Designing a minibinder for a helical face of a Bacteroidota toxin

A binder for this site has to cover greasy side chains while accommodating the polar and charged groups among them. The target is a toxin from Bacteroidota, or possibly one domain of it, and the site is mostly helical, with phenylalanine, leucine and methionine set among arginine, lysine and glutamine. Burying nonpolar surface is generally favorable, but burying a polar group without a partner has a cost. All structures and outcomes here are model predictions, and none has been checked by experiment.

The target sequence is MAKVILRQEAIDDLNDIWDYTFEKWSEKQADRYYLTLKFACMQIGENPELGKQYDGINSNLLGLRTGKHIIFYQQIAEDEIEIIRILHERMDLKNRIDE

The starting binder, 94 residues long, is SLIEAFEAAADKKVDQNRRLVASLGLPEKFERQAREAFEKHGKAYEKAMGKVRGEAPGLSEDELADRLEDVVDDYLIDLTAELLLIIEAARAAQ

The predicted pose of the binder on its target:
């Protein structure tokens, strides 16, 4: 299983998603969704090829959709994955991802 | 069909979840909890899909796709959230 490292922007994205979900629904739903996103990051470490390539952004960028968000990541070493961003699927992905 | 496509995609994701959990080598207590979580959420998912099948004749293709996406998302979200709680509890017990 590859080591998974979250870039600071991805950590900030997780916190923003939790805050949004809390305000819209409840603390319970926010915790539930946060756990799901963390589980998906673990899945990426187990199997980095699960995501699909996001053409037009970066040739080395993969994305795994979880709920309404896409977890963007890159393999940065043989056994090391970096989570770049976690963005809502309807966001302007090109402008939000700093290539 | 559209329903069959969504079911196949969901099955694939659940299989990936099973493989991840199996790879962790959880202690027997927590492995059992994970199996129970897969069964519980699988049953809830089958019930929800049955409801969608009954409603499908009255839905447009877009409405059906939206309904299916919601059912599959709820299934995968509920399942994986519980799985992570089980995994974290197993790690804390070690």
């Amino acid at each position: 299983m590859a080591k998974v490292i979250l870039r600071q922007e991805a950590i900030d994205d997780l916190n923003d998603i939790w805050d949004y979900t809390f305000e819209k629904w409840s603390e319970k739903q926010a915790d539930r969704y946060y756990l799901t996103l963390k589980f998906a990051c673990m899945q990426i470490g187990e199997n980095p090829e699960l995501g699909k390539q996001y053409d037009g952004i970066n040739s080395n960028l993969l994305g795994l959709r979880t709920g309404k968000h896409i977890i963007f990541y890159q393999q940065i070493a043989e056994d090391e994955i970096e989570i770049i961003r976690i963005l809502h699927e309807r966001m302007d992905l090109k402008n939000r991802i700093d290539e | 069909s559209l329903i069959e496509a969504f079911e196949a995609a969901a099955d694939k994701k659940v299989d990936q979840n099973r493989r991840l959990v199996a790879s962790l080598g959880l202690p027997e207590k927590f492995e059992r909890q994970a199996r129970e979580a897969f069964e519980k959420h699988g049953k809830a998912y089958e019930k929800a899909m049955g409801k969608v099948r009954g409603e499908a004749p009255g839905l447009s293709e877009d409405e059906l796709a939206d309904r299916l996406e919601d059912v599959v998302d709820d299934y995968l979200i509920d399942l994986t959230a519980e799985l992570l709680l089980i995994i974290e509890a197993a790690r804390a017990a070690q």

The binder meets the target with its first and third helices. From the first, Gln16, Asn17 and Leu20 lie around the target's Phe39, Gln43 and Leu50. The third runs along the target's helix from Arg32 to Met42, with binder Glu69 and Asp73 pairing with target Lys68 in a nearby loop. Each variant makes one edit to the reference, meaning the best design so far, and is judged against it.

Changing isoleucine 87 to tryptophan, in the binder's third helix, gives a much poorer predicted binder. Ile87 rests against the target's Phe39 and Met42, whereas with tryptophan the binder cannot be placed reliably on the target. A plausible reading is that the large, rigid indole does not fit where a compact aliphatic group does.

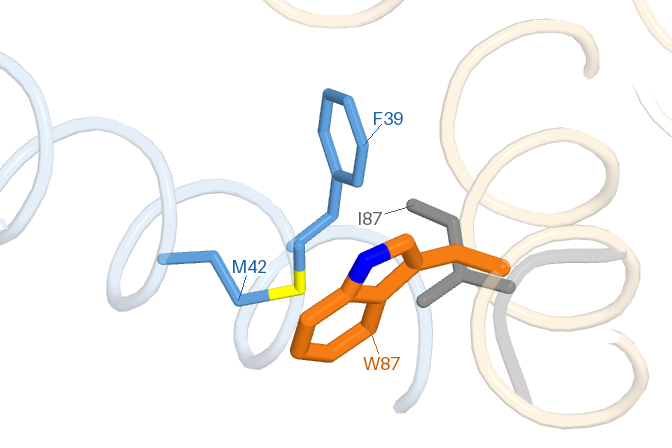
Isoleucine 87 to tryptophan beside target Phe39 and Met42, with the old side chain in gray, the new one in orange and target residues in blue. Only one of the repeated predictions is pictured each time, with dashes for its possible hydrogen bonds; some don't hold up in repeat predictions, and the text doesn't count them.

Farther along that helix, arginine 91 to glutamate scores level with the reference, which stays in place. The arginine only grazes target Met42, and the glutamate finds no lasting partner. That even a charge reversal passes unnoticed suggests this position lies outside the working interface.

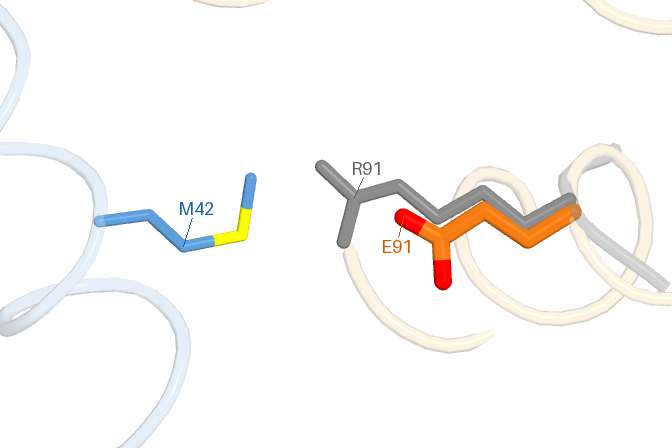
Arginine 91 to glutamate, shown with target Met42.

In the first helix, leucine 20 to isoleucine is expected to hurt badly. Both isomers touch the target's Phe39, Met42, Gln43 and Glu46, so the partners alone do not explain the result. Elsewhere, binder Gln16 loses a backbone hydrogen bond with target Gln43, and binder Ile77 loses touch with target Arg32. Isoleucine branches right beside the backbone, which may fill this space less well and shift the binder.

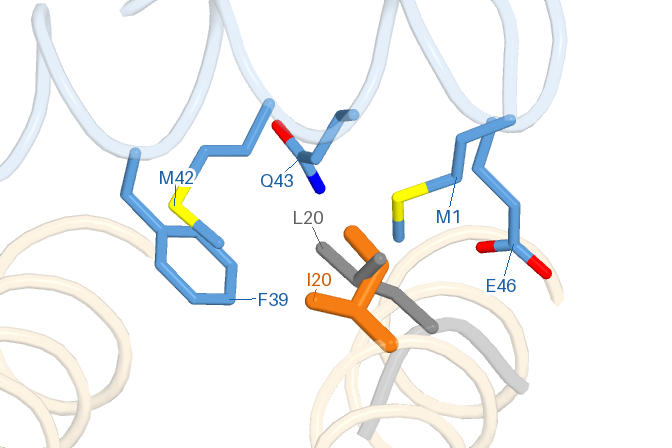
Leucine 20 to isoleucine, with target Met1, Phe39, Met42, Gln43 and Glu46.

The variant with isoleucine 77 to valine scores far below the reference. Ile77, in the third helix, lies against the target's Arg32, Tyr33 and Thr36 and makes a backbone hydrogen bond with Thr36. Valine, one carbon shorter, keeps the rest but no longer reaches Arg32, and binder Gln16 again loses its hydrogen bond. The missing carbon probably matters for a close fit, since an arginine's stem offers useful nonpolar surface.

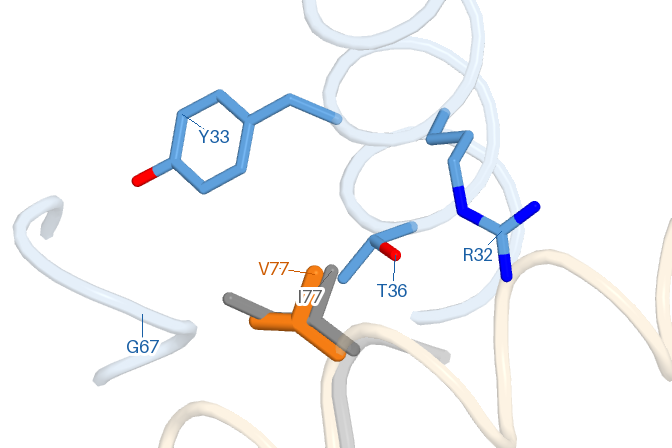
Isoleucine 77 to valine, with target Arg32, Tyr33, Thr36 and Gly67.

Editing glutamine 16 to histidine, in the first helix, yields a far poorer predicted binder. Histidine preserves the contact with target Leu50 but lacks the backbone hydrogen bond with target Gln43. The ring may sit less comfortably than a flexible amide, though the contacts do not establish why the penalty is so large.

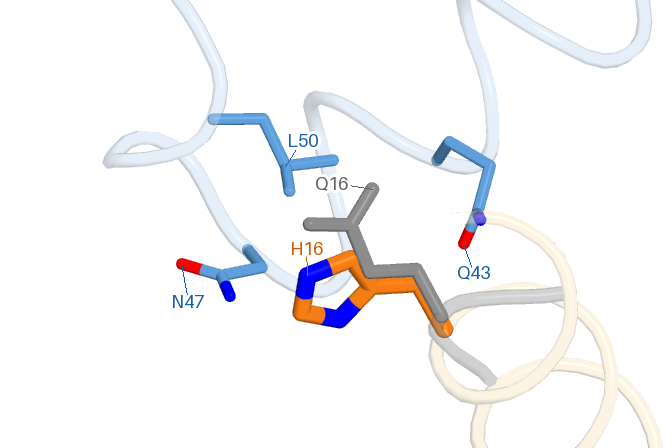
Glutamine 16 to histidine, near target Gln43, Asn47 and Leu50.

Leucine 20 to phenylalanine gives a better predicted binder and becomes the reference. The ring keeps the leucine's partners, Phe39, Met42, Gln43 and Glu46, and extends to target Met1. Binder Val21 now meets Phe39 too, while binder Ile87 loses contact with Met42. Taken with the isoleucine result, this suggests a patch that rewards nonpolar bulk held farther from the backbone. The Gln16 hydrogen bond disappears here as well, so its loss alone is unlikely to explain the earlier setbacks.

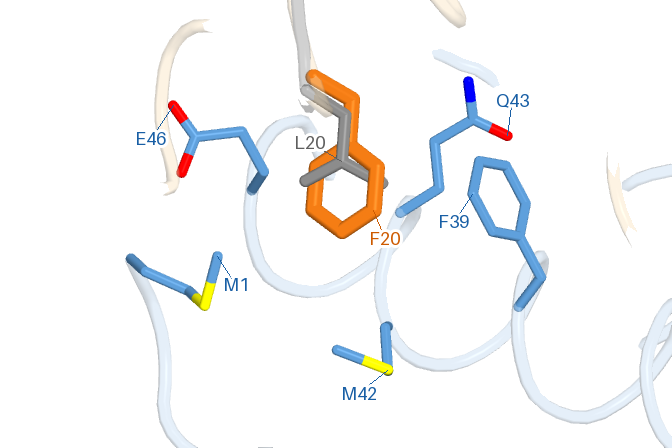
Leucine 20 to phenylalanine, with target Met1, Phe39, Met42, Gln43 and Glu46.

With Phe20 now in place, aspartate 74 to glycine makes no appreciable difference to the prediction and is not carried forward. This third-helix aspartate just brushes target Arg32, and glycine makes no consistent contact. An acid near an arginine evidently need not contribute much.

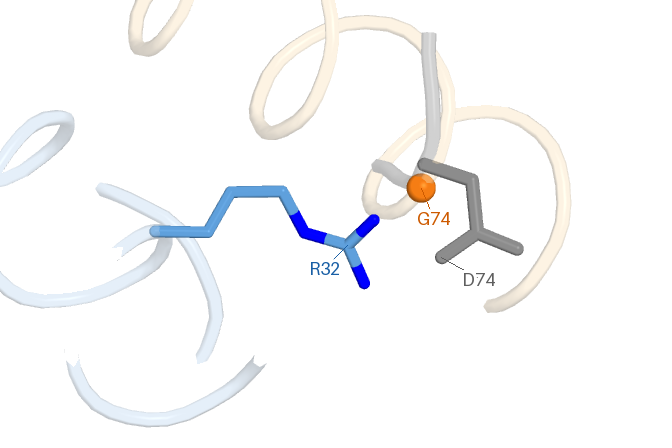
Aspartate 74 to glycine, shown with target Arg32.

Isoleucine 77 to phenylalanine is expected to hurt considerably. The ring retains the contacts with target Arg32, Tyr33 and Thr36, including the backbone hydrogen bond, and also reaches Gly67. However, binder Asp73 loses its salt bridge with target Lys68, and binder Val21 leaves Phe39. Since both a smaller and a larger side chain fare badly, this spot seems closely matched to isoleucine.

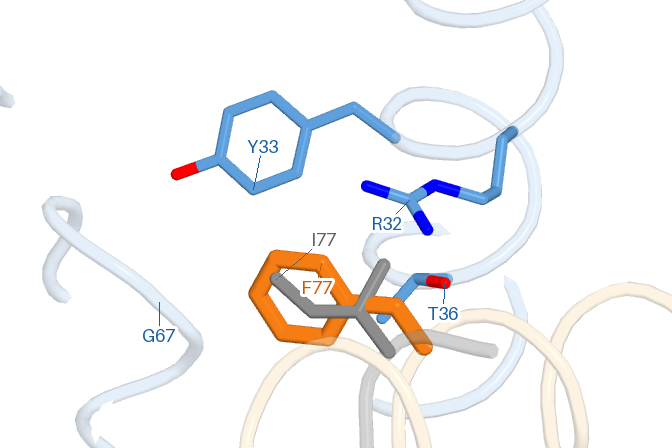
Isoleucine 77 to phenylalanine, with target Arg32, Tyr33, Thr36 and Gly67.

One helical turn along, alanine 81 to lysine scores far below the reference. The alanine's methyl group nestles against target Arg32 and Leu35, and with lysine no dependable binding arrangement emerges. A long, positive side chain probably has too little room here, and would also bring its charge close to the arginine's.

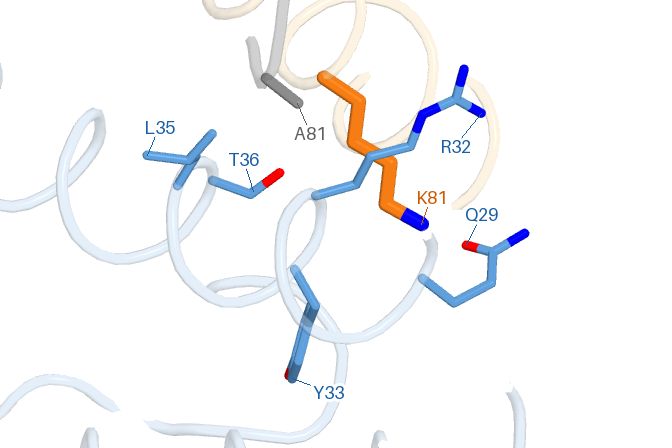
Alanine 81 to lysine, among target Gln29, Arg32, Tyr33, Leu35 and Thr36.

Alanine 81 to glycine also makes a much poorer predicted binder. The contacts with target Arg32 and Leu35 go, as does the one between binder Ile77 and Arg32. New backbone hydrogen bonds, from Gly81 to target Thr36 and from binder Asp78 to Arg32, do not compensate. Alanine likely suits this position because it fills a small space and, unlike glycine, favors a helix.

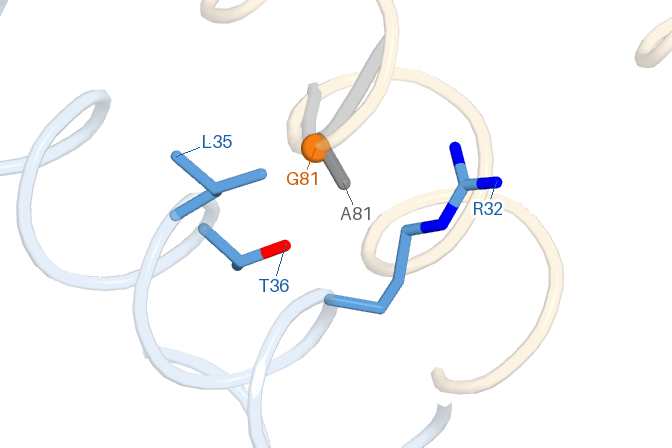
Alanine 81 to glycine, with target Arg32, Leu35 and Thr36.

The edit of aspartate 73 to tryptophan, in the third helix, is expected to hurt severely. It trades a salt bridge with target Lys68 for contacts with the target's Trp25, Tyr33, Gly67 and Lys68. Binder Val21 comes off Phe39, and binder Glu69 is no longer near the like charge of target Glu89. Neither the wider contact nor that apparent relief rescues the variant, which suggests that charge pairing suits this spot better than aromatic bulk.

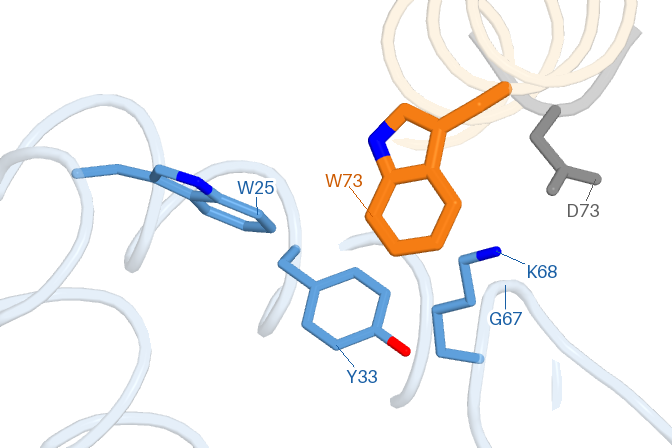
Aspartate 73 to tryptophan, with target Trp25, Tyr33, Gly67 and Lys68.

With threonine 80 to isoleucine, the design scores far below the reference. Thr80, central to the third helix's binding face, hydrogen bonds to target Thr36 while leaning on Phe39. The isoleucine variant has no convincing predicted placement. Threonine can serve a polar and a nonpolar neighbor at once, so the lost hydroxyl is a likely cause, although added bulk could also be responsible.

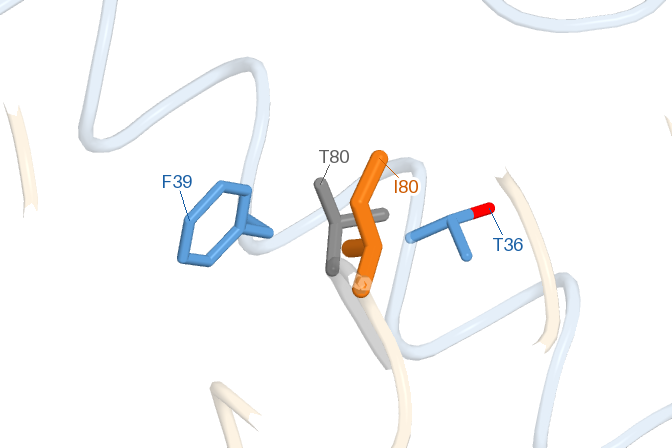
Threonine 80 to isoleucine, beside target Thr36 and Phe39.

Leucine 85 to phenylalanine, also in the third helix, produces a much poorer predicted binder. Leucine touches target Leu35, but the ring makes no sustained contact with the target. It may be unable to settle into the same space, though one lost contact hardly accounts for so large a drop.

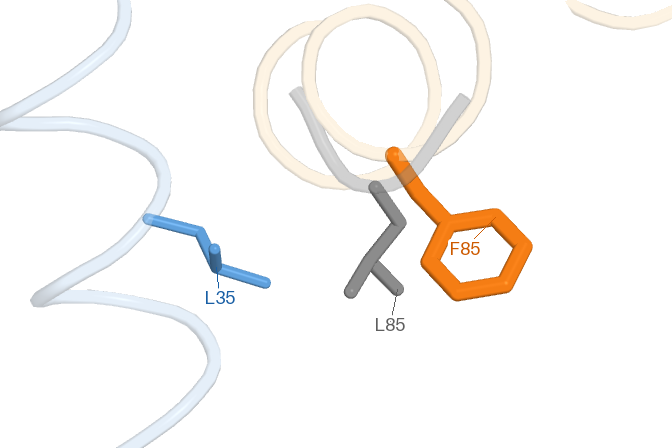
Leucine 85 to phenylalanine, shown with target Leu35.

Leucine 85 to isoleucine scores about even with the reference, so leucine is retained. Isoleucine maintains the contact with target Leu35. This position appears to accept an aliphatic group of that size with either branching pattern, in contrast to position 20.

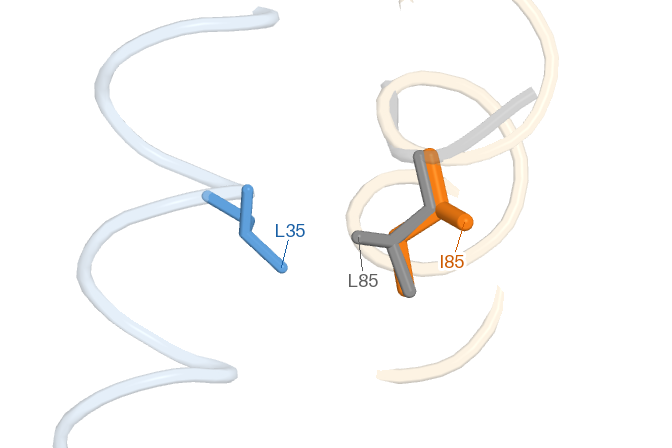
Leucine 85 to isoleucine, shown with target Leu35.

Next door, leucine 84 to methionine scores above the reference and replaces it. Methionine keeps the leucine's contacts with target Leu35, Lys38 and Phe39 and adds Met42. Binder Ile87 regains Met42, while binder Ala81 gives up Leu35. The longer, unbranched side chain can probably follow the target's surface more closely and so cover more of the nonpolar patch.

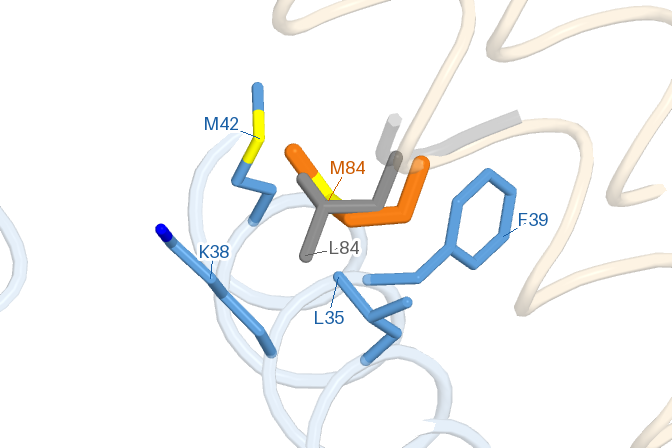
Leucine 84 to methionine, with target Leu35, Lys38, Phe39 and Met42.

On the design carrying Phe20 and Met84, leucine 83 to tyrosine is expected neither to help nor to hurt, and it is not kept. Either third-helix side chain touches target Phe39, and in the variant binder Leu24 also meets target Met42. There seems to be room for a ring here, but little to gain from it.

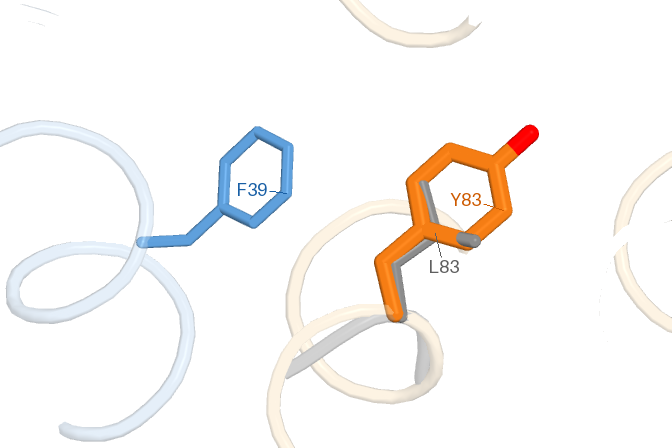
Leucine 83 to tyrosine, shown with target Phe39.

The best design overall carries leucine 20 to phenylalanine and leucine 84 to methionine. It is a better predicted binder than the start, and its interface is modelled with confidence.

Its sequence is SLIEAFEAAADKKVDQNRRFVASLGLPEKFERQAREAFEKHGKAYEKAMGKVRGEAPGLSEDELADRLEDVVDDYLIDLTAELMLIIEAARAAQ

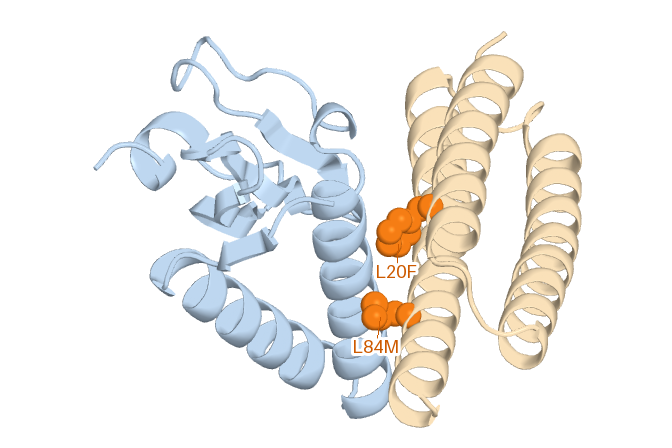
The whole final complex, with the target in pale blue, the binder in pale orange and the side chains that differ from the start as orange spheres.

The predictions favor a binder that closely covers the target's Leu35, Phe39 and Met42. On the binder, that means phenylalanine at 20, flexible methionine at 84, compact isoleucine at 87, and leucine or isoleucine at 85. Against the target's Arg32 and Thr36, they favor exact sizes: isoleucine at 77, alanine at 81 and hydrogen-bonding threonine at 80. Glutamine is preferred to histidine at 16.

Around this core, the predictions favor keeping binder Asp73, which pairs with target Arg65 and Lys68 in the final model. Binder Glu69, Asp70, Asp78 and Glu88 also form salt bridges there, and Asn17 hydrogen bonds to target Gln43, but no variant probes their importance. Positions 74, 83 and 91 tolerate the edits tried. The changes to avoid are large rings at 73, 77, 85 and 87, isoleucine at 20 or 80, trimming 77 or 81, and lysine at 81. Added reach is predicted to pay at positions 20 and 84, over the target's Phe39 and Met42, and only with a side chain of suitable shape.